User: The target is elongation factor P.

Target sequence: MITASDITKGIAIEIKGEPYMVVDWEKFARAQVDPDVKVKLRHIRTHDLVERTLDAHSKLTVVPIERLAAVFTHWDGEFYHFADIGSDNPDDPDEFQLPPEMLGKASKFIVDDLQLNMLVLNSEPVGVELPPSVIIRVKSVDMVGRYWRAIMEGPARLETGLVVMVPHIISPGDLIRVNTENGEYMERITP

Starting minibinder: MTREELRFEIRRLLEELRELQAAHRAAKARGEGNSPEAVARYRRRKRALQAAIRFLHSQLQQSAQ

Modelled complex:
């Protein structure tokens, strides 16, 4: 149990019996000393995004989400497979299998050997938490601007299907780092 | 290590982890491996493999030169 003033990004809370992950928050005062808190929430199972404005003193039930390190090993045509590399419990399962709908947008960042956190609620996997950035190979690029301009960017399709605006220096086959929160290009990776 | 060498080592360690887990399950099915000492030994080996895998992933995530 916490108050709305104690909210931090990455905790999970219960609203009307449903579990939500806090993805962002902002405090603001309207005419009071104790500011209201605006929270951006993602439903843990449906991935629906909602916003709520809470009084600073509102009491919130924390949902106990466990984070277990896992590594993506392969896609079998139906499920994404992850090896458990974080559990110290000898009775925990050796792997997790998640359908695409449980991953939502995260599926656009899943590459071979990616390490991420498996999100577990009541001993049941409910989703994944991507690392802050991932390195993905560029499959193709489509440059539409003139490169003699100061900023020349174009869409690149990555091997996962994600489309990212990249600088003109990026070529097919390159590795790039992408921010997993906003899907934007960060840097080119050199060998 | 190159990125390909890192990925190969990660996959090799994942195989060792899977083998360790399978051996543990098989021993328990035979009524073996349940002593506190056996469980502790299994957990230490599992933690060591897991830590090695996480370390190699941290190297893979860097802009390695």
């Amino acid at each position: 149990m916490i108050t709305a003033s104690d909210i931090t990004k990455g905790i999970a809370i219960e609203i009307k019996g449903e579990p939500y992950m806090v993805v962002d928050w902002e405090k603001f005062a309207r005419a009071q000393v104790d500011p209201d808190v605006k929270v951006k929430l993602r439903h843990i199972r449906t991935h629906d995004l909602v916003e709520r404005t809470l009084d600073a003193h509102s009491k919130l039930t924390v949902v106990p989400i466990e984070r277990l390190a896992a590594v993506f090993t392969h896609w079998d045509g139906e499920f994404y497979h992850f090896a458990d590399i974080g559990s110290d419990n000898p009775d925990d399962p050796d792997e997790f299998q998640l359908p695409p709908e449980m991953l939502g947008k995260a599926s656009k960042f899943i590459v071979d050997d990616l390490q991420l956190n498996m999100l577990v609620l009541n001993s049941e996997p409910v989703g994944v938490e991507l690392p802050p950035s991932v390195i993905i190979r560029v499959k193709s690029v489509d440059m539409v601007g003139r490169y003699w301009r100061a900023i020349m960017e174009g869409p690149a399709r990555l091997e996962t299907g994600l489309v990212v605006m990249v600088p003109h220096i990026i070529s097919p086959g390159d590795l790039i780092r992408v921010n997993t929160e906003n899907g934007e290009y960060m840097e080119r990776i050199t060998p | 290590m190159t990125r390909e060498e890192l990925r190969f080592e990660i996959r090799r360690l994942l195989e060792e982890l899977r083998e360790l887990q399978a051996a543990h399950r098989a021993a328990k099915a035979r009524g073996e491996g349940n002593s506190p000492e056996a469980v502790a030994r299994y957990r230490r080996r599992k933690r060591a493999l897991q830590a090695a895998i996480r370390f190699l992933h941290s190297q893979l995530q860097q802009s390695a030169q």

Model: All structures and binding changes here are computational predictions, not experimental observations.

User: What does R3L/A64Q do to the binder?

Model: R3, in helix 1, rests against target I135 and L175, while A64, in the tail, grazes T190 and P191. The calculation disfavors the pair. L3 keeps only I135 and Q64 meets target R177, while binder R7 loses its salt bridge to D113. Neither mutation can be blamed separately.

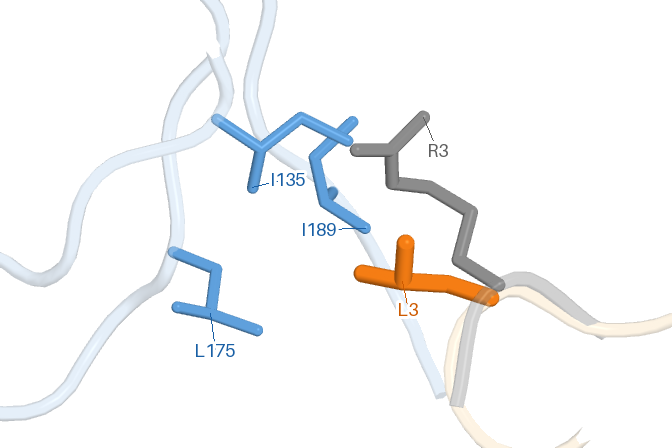
R3L near target I135, L175 and I189, with the old binder overlaid on the new pose (old side chain gray, new orange, target blue). These views use one predicted model apiece and draw its polar contacts as dashes; the text follows the consensus of the predictions, so the two can differ.

User: And I53Q/S63H?

Model: I53, in helix 2, lies against target I85, and tail residue S63 skims R177 and I189. This is a far poorer predicted binder, with no reliable placement. A polar glutamine may suit the hydrophobic I85 badly, though S63H could contribute.

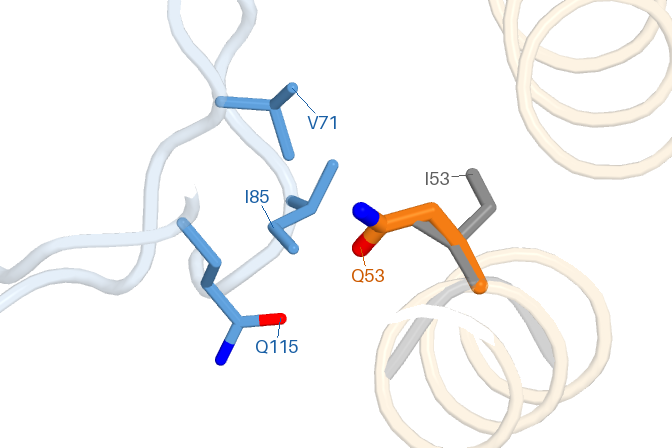
I53Q overlaid on the earlier pose, with target V71, I85 and Q115.

User: What about R25K/R54K?

Model: In helix 1, R25 forms a salt bridge with target D94. In helix 2, R54 contacts target I85 and hydrogen-bonds to its backbone. The pair is favored and becomes the baseline. K25 keeps the bridge and K54 the packing, while binder Q50 takes over the backbone bond. Binder R11 also gains a bridge to D112, so the benefit may be indirect.

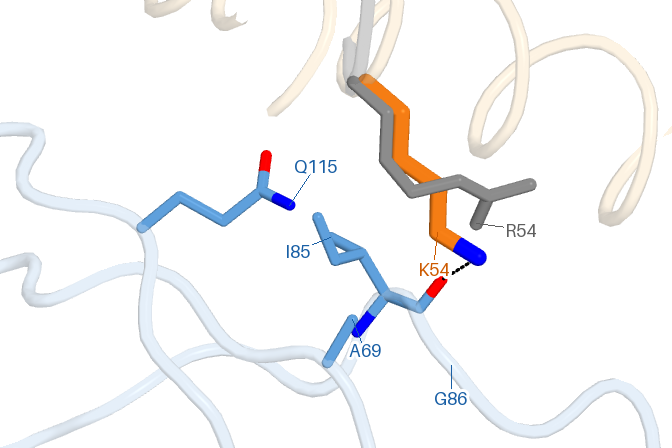
R54K beside target A69, I85, G86 and Q115.

User: How does Q21D/Q50F fare on that baseline?

Model: Q21, in helix 1, hydrogen-bonds to target D94, and Q50, in helix 2, to the backbone of I85 and S87. The change is expected to hurt greatly. The binder docks differently, with D21 near target H74 and the like-charged E95, and F50 against A83, D94 and E95. Phenylalanine's inability to replace those backbone bonds may contribute.

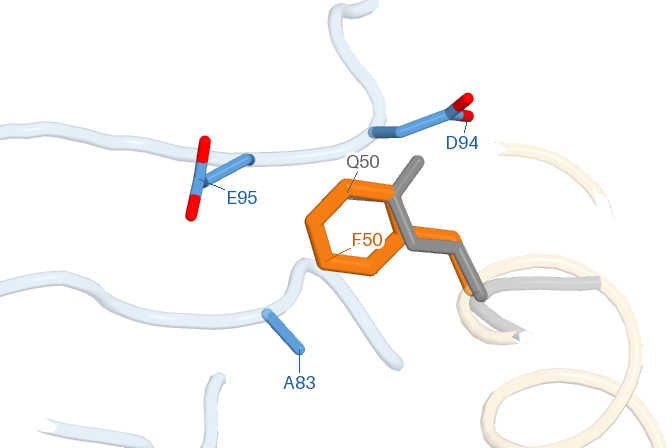
Q50F with target A83, D94 and E95, the old binder overlaid on the new pose.

User: What happens with K54I/Q61D?

Model: K54 leans on target I85. Q61, late in helix 2, hydrogen-bonds to target S133 and, through its own backbone, R177. Predicted binding is poorer. I54 still touches I85, and D61 trades S133 for a salt bridge with R177. The pair makes the binder more negative, which may be unwelcome at this acidic site.

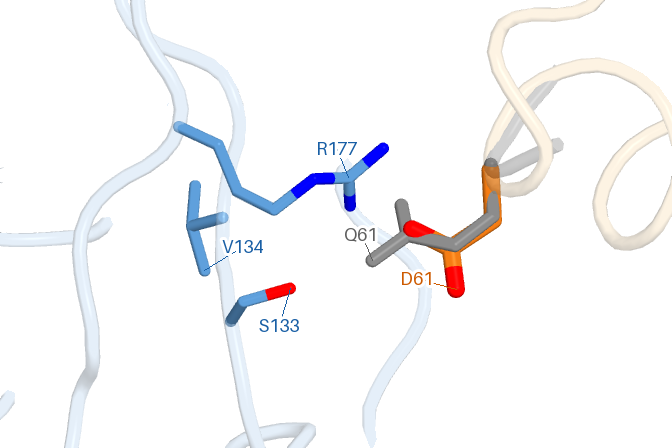
Q61D with target S133, V134 and R177.

User: And Q50R/A64M?

Model: Q50 bonds to the target backbone at I85 and S87, and A64 now touches target I189. The calculation strongly disfavors this variant and cannot place it reliably. Another large setback involving Q50 suggests that glutamine fits this loop particularly well, although neither round isolates it.

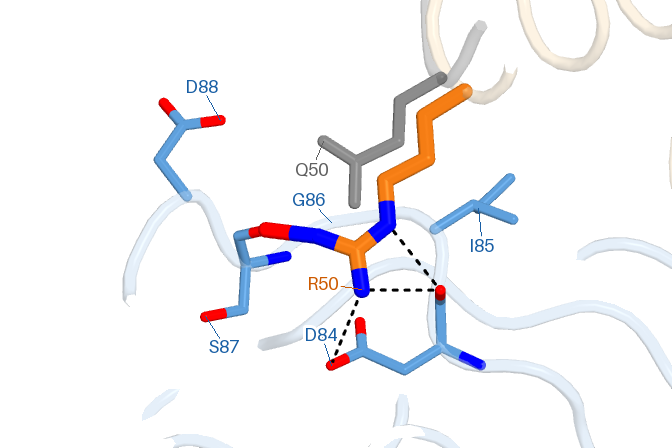
Q50R beside target D84 through D88.

User: What does R11N/Q65K do?

Model: R11, in helix 1, bridges to target D112 and D113, while terminal Q65 brushes R177. These mutations are expected to hurt. N11 makes only a hydrogen bond to D113, and K65 finds no lasting partner. Losing the positive charge beside the aspartates is the likely cost.

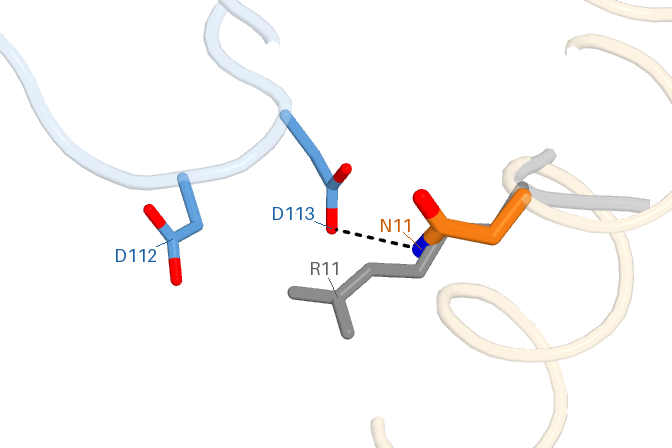
R11N facing target D112 and D113.

User: How about R3W/L60H?

Model: R3 sits against target I135 and L175, and L60, in helix 2, just reaches I135. The result is a poorer predicted binder. W3 and H60 keep the same partners, so the contacts do not explain it.

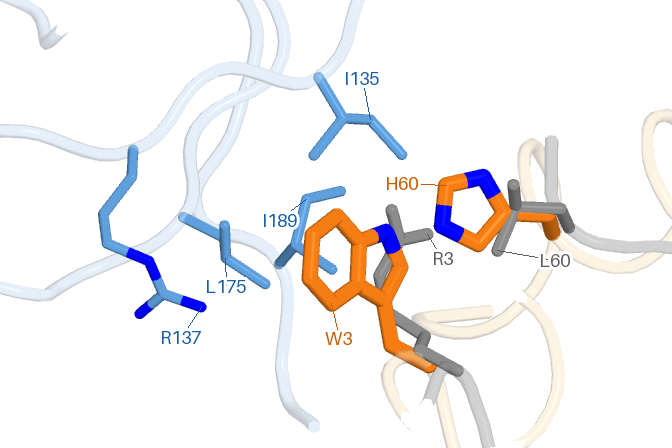
R3W/L60H near target I135, R137, L175 and I189.

User: And R11K/Q61T?

Model: R11 pairs with target D112 and D113, and Q61 bonds to S133 and R177. This round is disfavored. K11 bridges only to D113, and T61 retains only the backbone bond to R177. Arginine's broad charged group may serve the acidic patch better than lysine's tip.

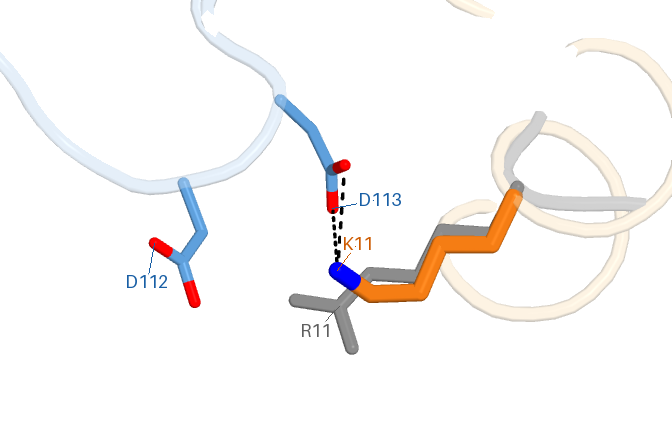
R11K with target D112 and D113.

User: What comes of R11M/K54T?

Model: R11 holds those same target aspartates, and K54 contacts target I85. Predicted binding is far poorer, and no dependable pose emerges. Methionine cannot form salt bridges, and threonine may be too short to replace lysine's packing.

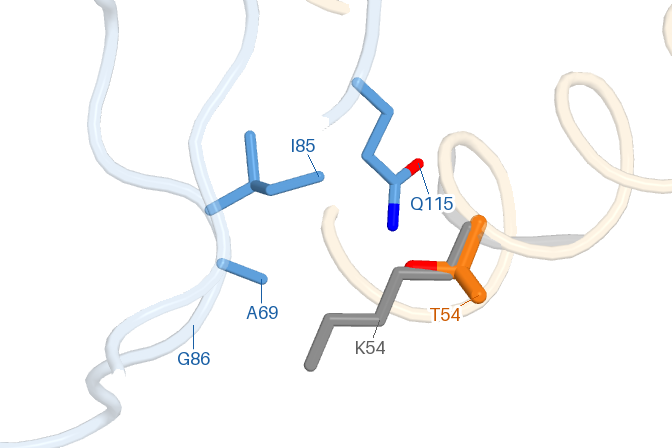
K54T near target A69, I85, G86 and Q115.

User: What about H24F/Q61N?

Model: H24, in helix 1, grazes target P90, and Q61 bonds to S133 and R177. The calculation favors the pair, which joins R25K/R54K in the baseline. F24 settles against P90, and an aromatic ring meeting proline is a plausible source of the gain. N61 keeps only the backbone bond to R177, so the S133 bonds appear dispensable.

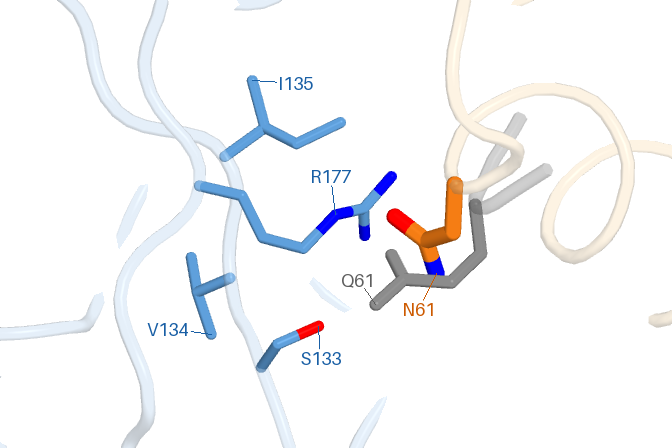
Q61N beside target S133, V134, I135 and R177.

User: From there, F24Y/K46Y?

Model: F24 rests on target P90. K46, in helix 2, bonds to the target's S87 backbone and touches D88. The tyrosines are expected to hurt. Y24 keeps P90 and Y46 adds contacts with target D84 and I85, but binder R43 loses its D88 bridge and Q50 its S87 bond. The bulky ring at 46 may be displacing its neighbors.

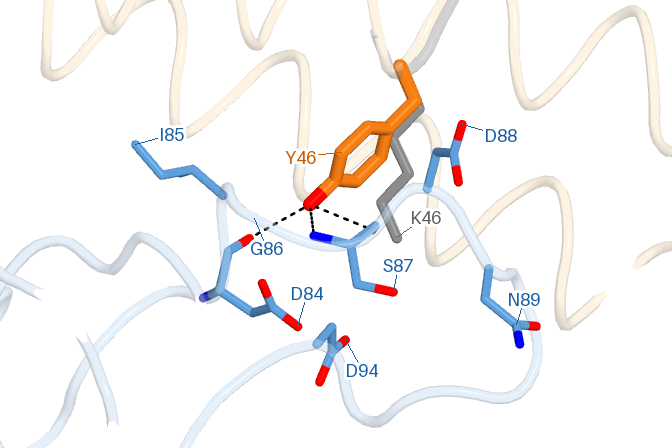
K46Y with target D84 through N89 and D94.

User: And R7P/A64T?

Model: R7, in helix 1, bridges to target D113, while A64 skims T190. Predicted binding is about unchanged, and the baseline stays. P7 and T64 touch those partners only lightly, and binder R3 loses its packing. A new bond from binder S63 to target R177 may compensate, or the lost contacts may matter little.

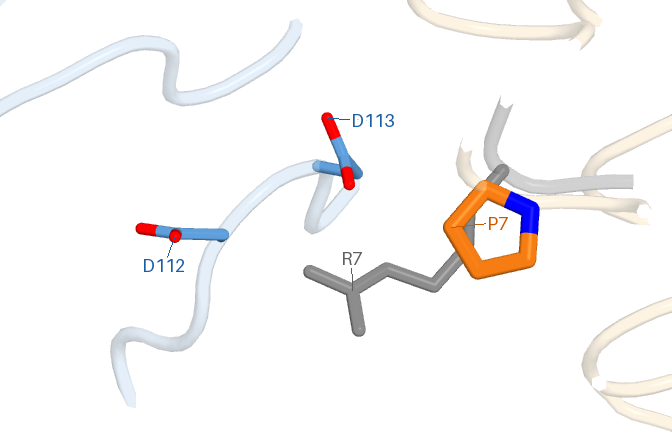
R7P near target D112 and D113.

User: How does R11E/K46H fare?

Model: In this baseline R11 bridges to target D113, and K46 contacts S87 and D88. The variant is strongly disfavored, with no trustworthy placement. Glutamate is probably repelled by the aspartates, and histidine may lack lysine's reach.

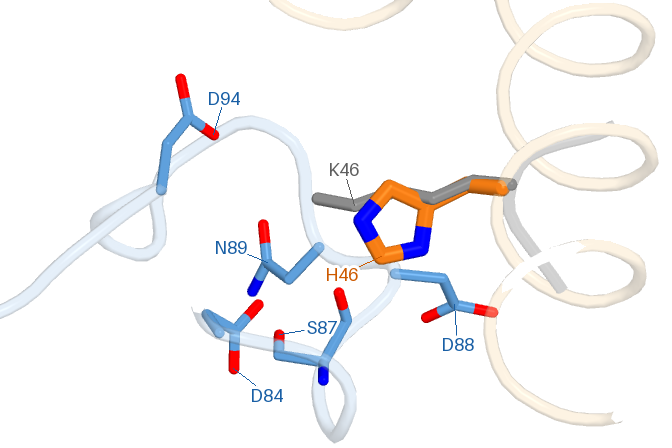
K46H overlaid on the earlier pose, with target D84, S87, D88, N89 and D94.

User: What does K28R/H57A do?

Model: K28, in helix 1, only brushes target D91. H57, in helix 2, bonds to the target backbone at D113 and Q115 and lies against Q115. This is a better predicted binder and becomes the baseline. R28 forms a salt bridge with D91. A57 makes little contact, but binder I10, K54 and N61 gain contacts with target D113, Q115 and S133, respectively. The new bridge may help, and alanine may let the helices settle closer.

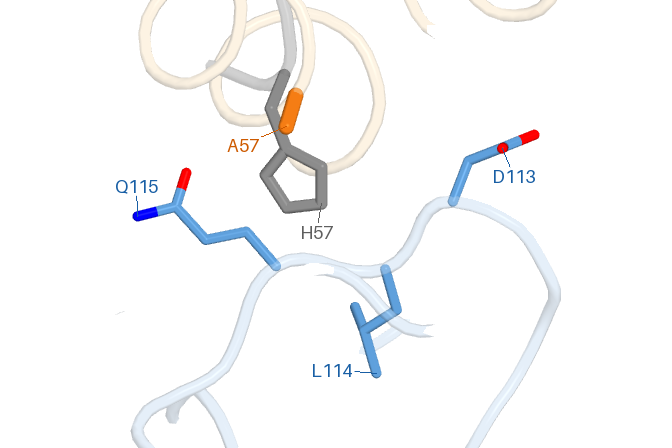
H57A beside target D113, L114 and Q115.

User: Which design is best overall?

Model: The one carrying H24F/R25K/K28R/R54K/H57A/Q61N, a far better predicted binder than the start: MTREELRFEIRRLLEELRELQAAFKAARARGEGNSPEAVARYRRRKRALQAAIKFLASQLNQSAQ

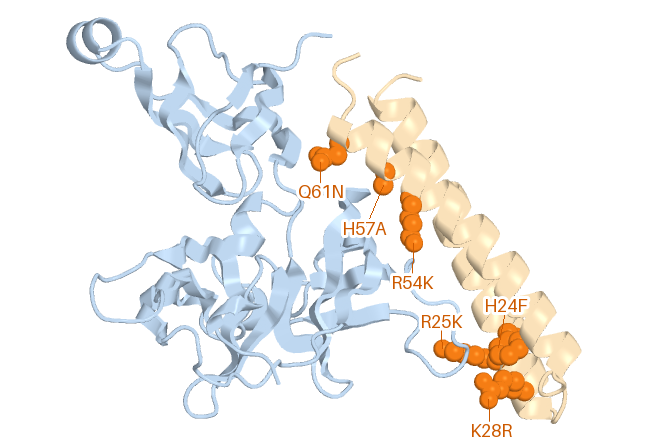
The final complex, with the target pale blue, the binder pale orange and mutated side chains as orange spheres.

User: What does this target want from a binder?

Model: The predictions favor positive side chains facing its aspartates: arginine at 11 for D112 and D113, lysine at 25 for D94, arginine at 28 for D91, and arginines at 43 and 47 for D88. They also favor binder K46 and Q50 bonding to the loop backbone, F24 and Y42 against target P90, and I53 and K54 against target I85. A small residue at 57 and asparagine at 61 fit this arrangement.

The calculations argue against replacing binder R11 or Q50, adding acidic residues at the interface, putting a ring at 46 or making 53 polar. Since the mutations all come in pairs, each single-position preference remains an inference.